A proline set within a helix, with lysines and leucines nearby, marked the site where an antibody Fv was modelled against antibiotic biosynthesis monooxygenase from Chlorobiales. Every structure, and every verdict on whether a swap helped or hurt binding, came from computation rather than measurement.

The target sequence was: MIIRLVKMSFQPQESTRFLSLYKQVHPKILSFPGCVSVELLHEVHDEHAYTTYSLWQNNDALEAYRQSDFFKATWTEVRKMLRSKTLAISYRKVEI

The starting design was: VH: EVQLVESGAEVKKPGASVKVSCKASGYSFDVSFMHWVRQAPGQRLEWMGWIVLGSGNIKYSQKFQDRVTITRDTSASTAYMELSSLRSEDTAIYYCARQDYDITFDSGSVSKTISEYWGQGTLVTVSS VL: QSALTQPASVSGSPGQSITISCTGTSSDVGGIDDISWFQQHPGKAPKLMLYDASKRASGVSSRFSGSKSGNTASLTISGLQAEDEADYYCSSTLNNLKLVFGGGTKLTVL

Binder residues carry the prefix HC (heavy chain) or LC (light chain), and target residues carry none. Numbering is sequential along each chain, not an antibody scheme. Each mutant was made from the running best, initially the starting design, and only improvements were carried forward.

The first mutant, HC D30Y, replaced a CDR-H1 aspartate that grazed S31. Predicted binding was reduced. The tyrosine made the same marginal contact, while LC L97 lost its packing against P27. The ring apparently gained nothing to offset removal of the charge.

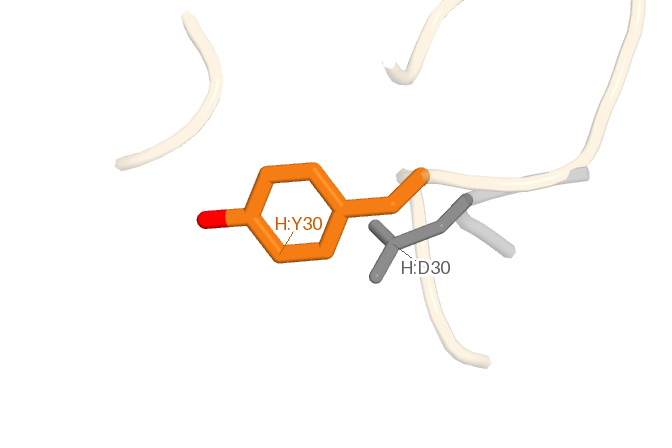
HC D30Y is shown with no target residue near enough to draw; in close-ups, old side chains are gray, new ones orange and target residues blue. Dashes in these pictures mark polar contacts in a single prediction; the text counts only contacts that most of the models share.

LC D33N changed a CDR-L1 aspartate that had no stable contact with the target. The swap made predicted binding much stronger, and this mutant became the running best. The asparagine only brushed K23, but neighboring LC I32 now packed against L19 and K23, and the HC K112 backbone hydrogen-bonded to Q24. Removing the charge may have let the loop settle closer to the helix.

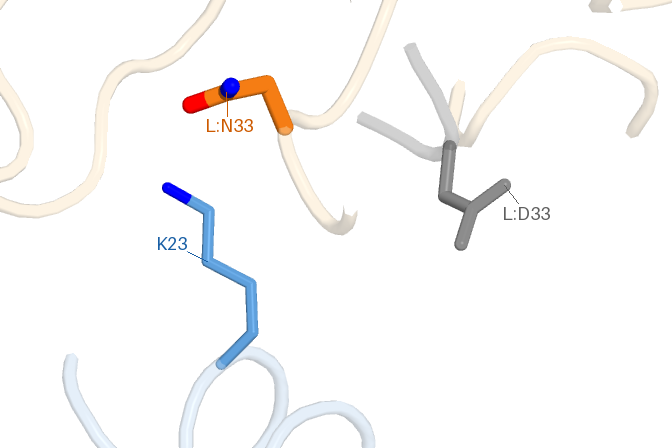
LC D33N is shown beside K23, with the old binder laid onto the new pose.

HC D30L and HC I103T together replaced the aspartate near S31 and a CDR-H3 isoleucine that rested on V25 and K28. Computed affinity fell sharply. The leucine found no lasting contact, the threonine lay against F70 instead of V25 and K28, and HC F105 left E77. A smaller, polar side chain probably suited this greasy patch poorly, although either swap could have contributed.

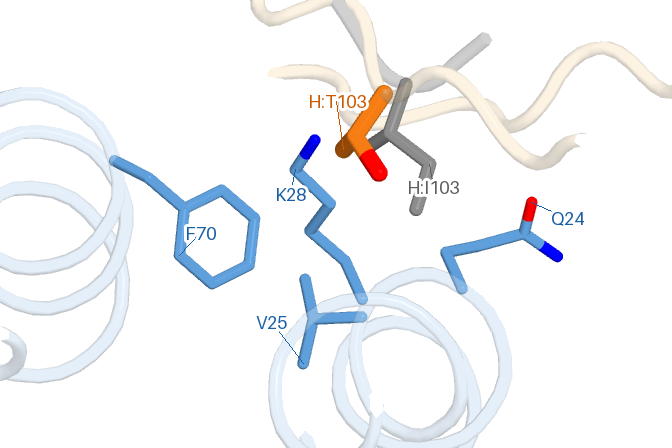
HC I103T is shown among Q24, V25, K28 and F70.

HC I103L exchanged the same isoleucine, on V25 and K28, for its isomer. Relative to the running best, it weakened the modelled association. Leucine kept both contacts and added F70, yet HC F105 again lost E77. Hydrophobicity alone seemed insufficient, perhaps because the position of the branch influenced how the loop sat.

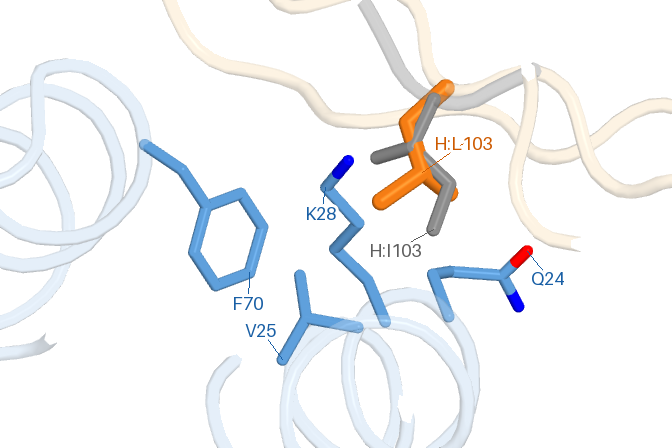
HC I103L is shown with Q24, V25, K28 and F70.

HC G108A added a methyl group to a CDR-H3 glycine whose backbone hydrogen-bonded to R17. It left an equally good predicted binder and was not kept. The R17 bond disappeared and HC V31 lost packing, while CDR-H2 rearranged its bonds to the target backbone, gaining S31 and F32. These changes may have offset one another.

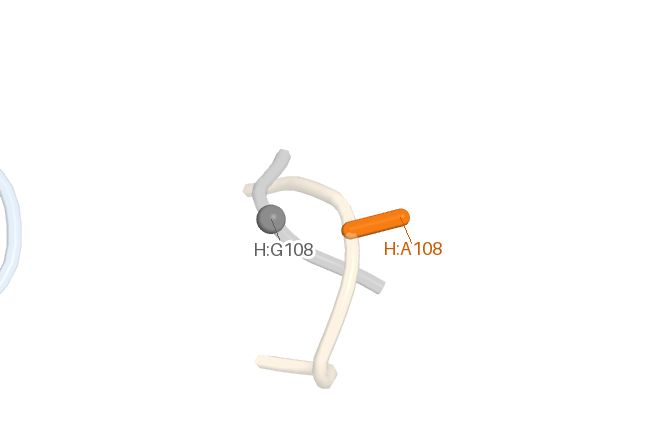
HC G108A is shown with the old binder laid onto the new pose and no target residue close enough to draw.

HC F33R replaced a CDR-H1 phenylalanine that lay against P27. Predicted affinity was severely compromised. The complex could not be modelled reliably, so no new contacts could be assigned. Aromatic faces pack well against proline rings, and a flexible, charged arginine was presumably a poor substitute.

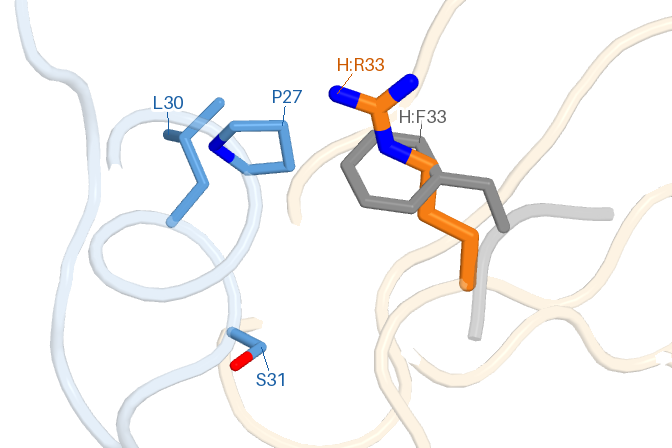
HC F33R is shown near P27, L30 and S31.

HC I103V shortened the isoleucine on V25 and K28 by one carbon. Binding was predicted to decline. Valine traded those partners for F70, as threonine had, while HC V31 lost P27 and HC F105 lost E77. Since valine retained isoleucine's branching and leucine its size, the position appeared to need both.

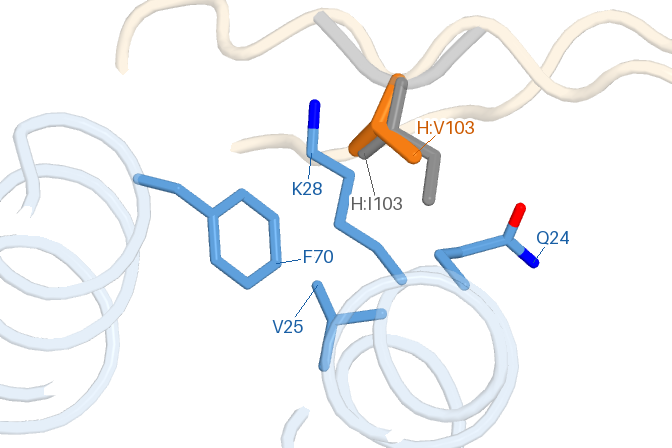
HC I103V is shown alongside Q24, V25, K28 and F70.

HC S111L and LC L97K changed a CDR-H3 serine that skimmed Q24 and a CDR-L3 leucine packed against H26 and P27. The pair made computed binding weaker. The new leucine held no contact, and the lysine abandoned H26 and P27 for a glancing approach to E39. Lost nonpolar packing was a plausible cause, although neither swap was tested alone.

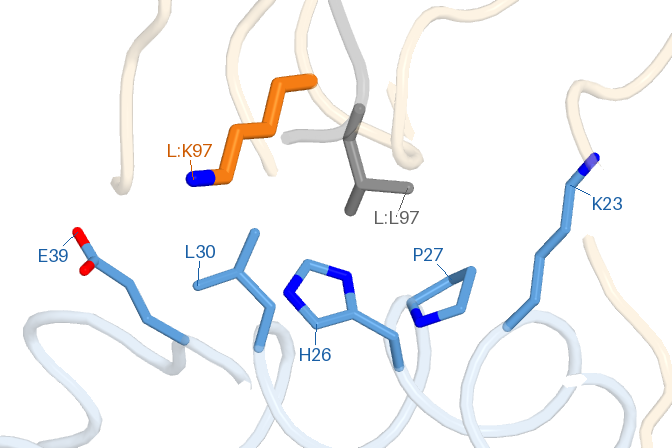
LC L97K is shown with K23, H26, P27, L30 and E39.

LC L97Y put an aromatic ring in place of that leucine on H26 and P27. Expected affinity slipped. Tyrosine kept both partners and reached L30, but HC S55 lost its hydrogen bond to L30 and HC N57 its packing there, each finding other backbone partners. The larger ring may have nudged CDR-H2 out of position.

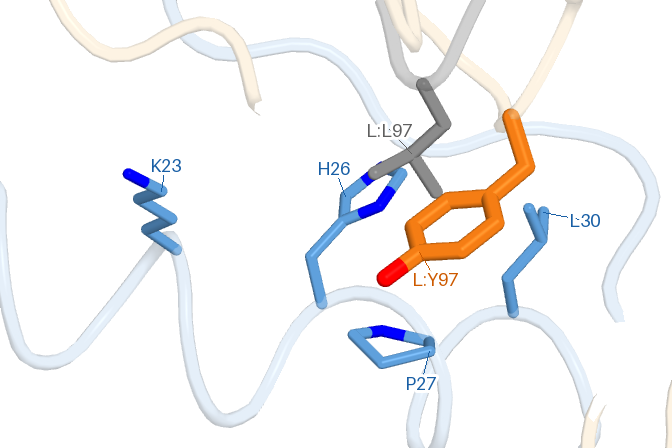
LC L97Y is shown with K23, H26, P27 and L30.

HC N57I and HC G108E replaced a CDR-H2 asparagine, hydrogen-bonded to the backbone of L30 and C35, and the glycine bonded to R17. Together they weakened the predicted association. Isoleucine packed against L30, C35 and V36 without those bonds, and glutamate scarcely reached R17. Because alanine had given up the R17 bond harmlessly, the asparagine seemed the costlier loss, though a penalty from glutamate remained possible.

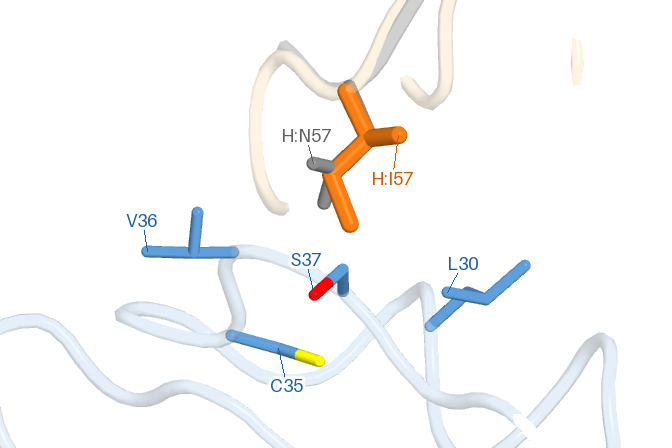
HC N57I is shown beside L30, C35, V36 and S37.

HC N57F changed only the asparagine bonded to L30 and C35. It left the Fv a weaker binder in the model. The ring touched G34, C35, V36 and Q57, but the asparagine's hydrogen bonds vanished, as did that from HC S55 to L30. This exposed backbone apparently favored a polar partner over added hydrophobic surface.

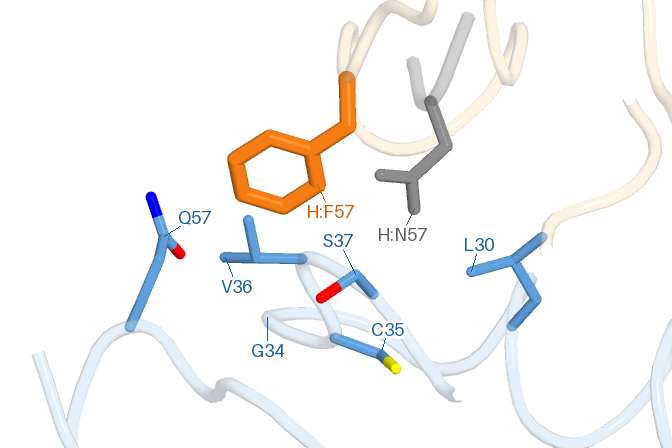
HC N57F is shown with L30, G34, C35, V36, S37 and Q57.

HC F33E and HC G108A altered the phenylalanine on P27 and the glycine bonded to R17. Computed affinity was badly compromised, and no dependable structure emerged. The alanine had been neutral alone, which pointed to the glutamate. A charge of either sign seemed unable to replace the ring.

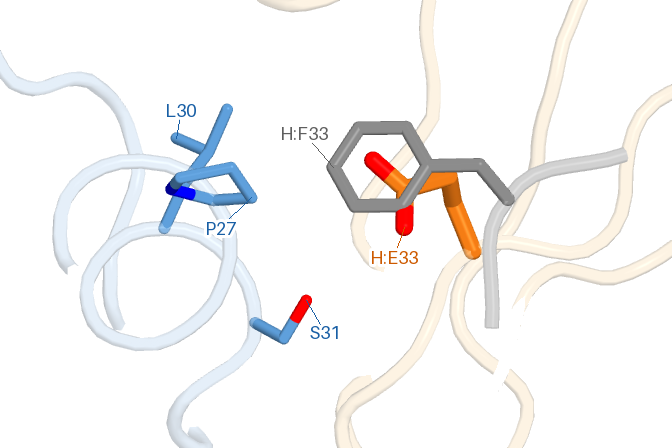
HC F33E is shown near P27, L30 and S31.

HC Y101T and LC D34W replaced a CDR-H3 tyrosine on P27 and a CDR-L1 aspartate against K23. Modelled binding was reduced. Threonine made no lasting contact, tryptophan covered K23 and Q24, and HC W50 came away from L30. New light-chain contacts apparently failed to repay the heavy-chain losses, but the effects of the swaps could not be separated.

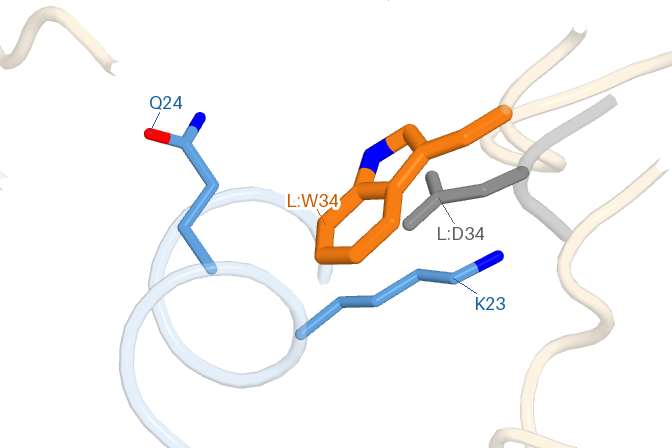
LC D34W is shown beside K23 and Q24.

HC Y101L changed that tyrosine on P27 by itself. The swap made predicted binding weaker. Leucine still touched P27, but the backbone bond from HC K112 to Q24 was lost. The aromatic ring may have both fitted the proline and braced CDR-H3 better than smaller side chains could.

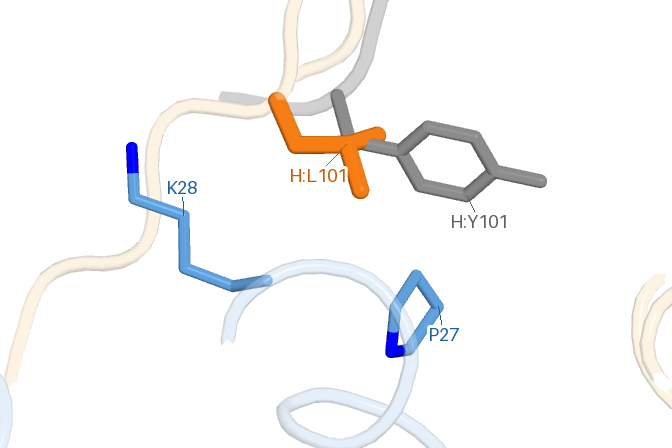
HC Y101L is shown with P27 and K28.

LC I32P replaced the CDR-L1 isoleucine that leaned on L19 and K23. Expected affinity dropped steeply. The proline backbone hydrogen-bonded to K23, but the packing was gone, and HC I103 lost V25. Proline's short, rigid ring probably constrained the loop while leaving L19 uncovered.

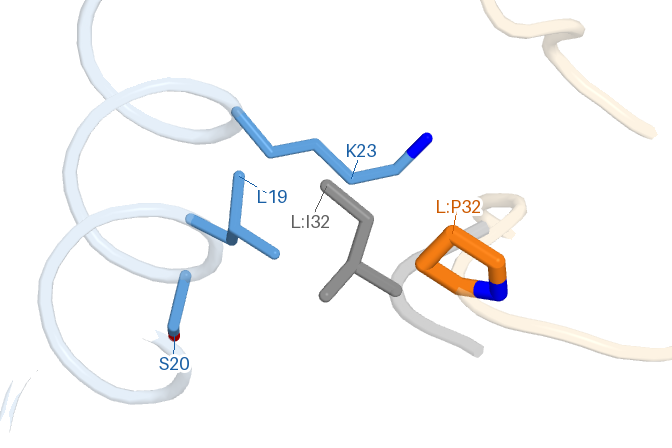
LC I32P is shown with L19, S20 and K23.

LC T93L changed a CDR-L3 threonine whose backbone bonded to K23. It did not appreciably alter the computed association, and the running best stood. Leucine made no stable contact, while HC K112 gained a bond to the K23 backbone and LC I32 reached Y22. Such gains may have balanced the losses here and at HC V31 and HC S55.

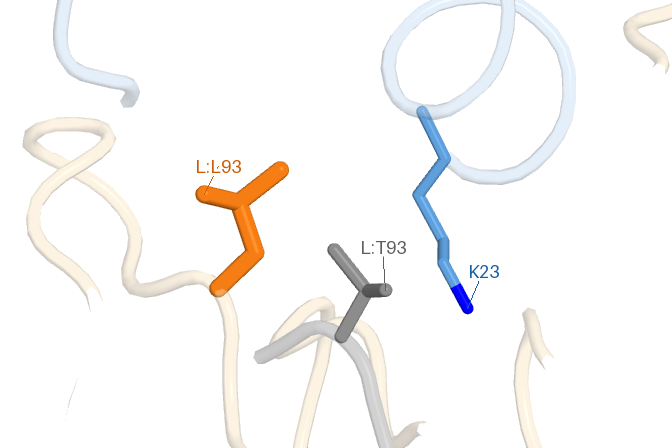
LC T93L is shown beside K23.

HC K112R and LC I32M replaced a CDR-H3 lysine, which met Q24 through packing and a backbone bond, and the isoleucine on L19 and K23. They left a stronger predicted binder, which became the running best. Arginine hydrogen-bonded to Q24 and the K23 backbone, while methionine packed against L19 and S20 and bonded to K23 through its own backbone. Arginine's additional donors and methionine's flexible reach were both plausible contributors, and neither was isolated.

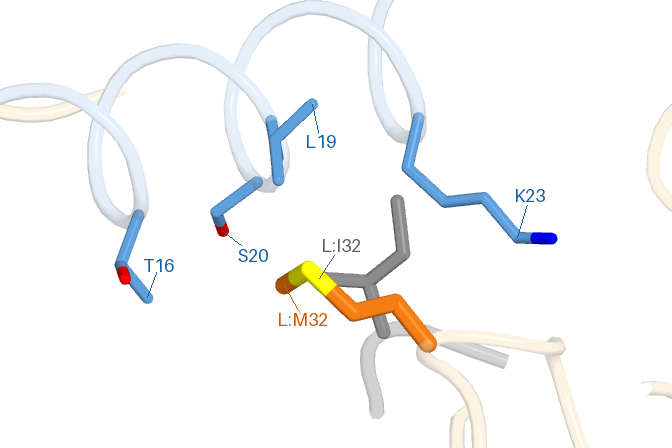
LC I32M is shown with T16, L19, S20 and K23.

LC N95Q lengthened a CDR-L3 asparagine that lightly touched H26. Predicted affinity improved, and the swap was kept. Glutamine packed against E39 and L40 and hydrogen-bonded to the L40 backbone. The extra methylene probably brought the amide within reach of this strand.

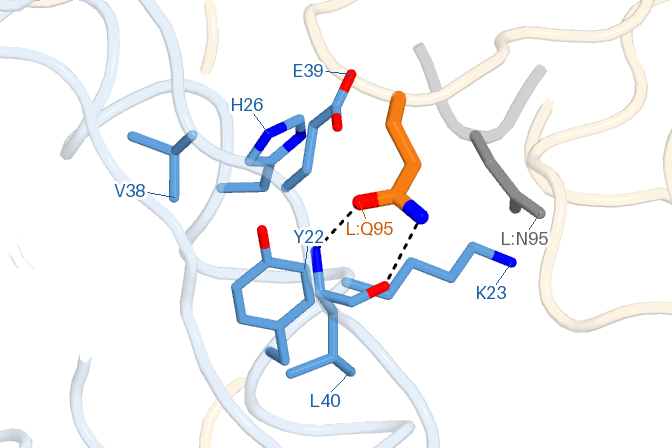
LC N95Q is shown among Y22, K23, H26, V38, E39 and L40.

The best design overall combined LC D33N, HC K112R, LC I32M and LC N95Q, and was predicted to bind far better than the start, with a confidently modelled interface.

Its sequence was: VH: EVQLVESGAEVKKPGASVKVSCKASGYSFDVSFMHWVRQAPGQRLEWMGWIVLGSGNIKYSQKFQDRVTITRDTSASTAYMELSSLRSEDTAIYYCARQDYDITFDSGSVSRTISEYWGQGTLVTVSS VL: QSALTQPASVSGSPGQSITISCTGTSSDVGGMNDISWFQQHPGKAPKLMLYDASKRASGVSSRFSGSKSGNTASLTISGLQAEDEADYYCSSTLQNLKLVFGGGTKLTVL

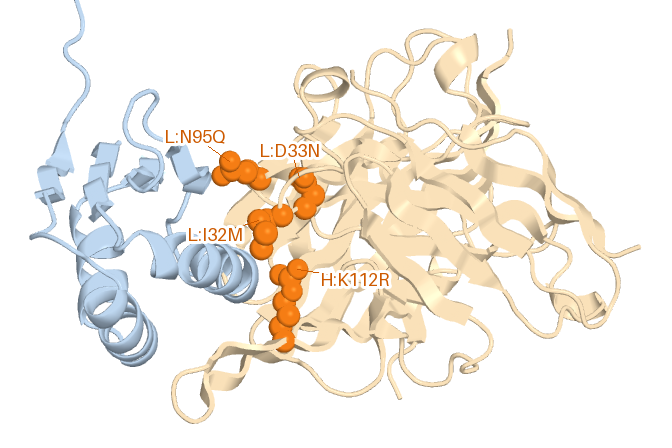
The final complex is shown with the target pale blue, the binder pale orange and the side chains changed from the start as orange spheres.

The predictions favored a closely fitted nonpolar center: aromatic rings at HC F33 and HC Y101 against P27, leucine at LC L97 beside them, and isoleucine at HC I103 over V25 and K28. HC W50 and HC F105 added packing against L30 and F70, respectively, but were never varied.

Around that center, they favored amides able to reach target backbone, with HC N57 at the stretch from L30 to C35 and LC Q95 at L40. Near K23 they preferred neutral LC N33 to aspartate, along with the pairing of hydrophobic LC M32 on L19 and hydrogen-bonding HC R112 on Q24. They argued against charges in place of HC F33, proline at LC position 32, hydrophobic replacements for HC N57, and even conservative reshaping of HC I103. Touching more of the target did not by itself improve predicted binding.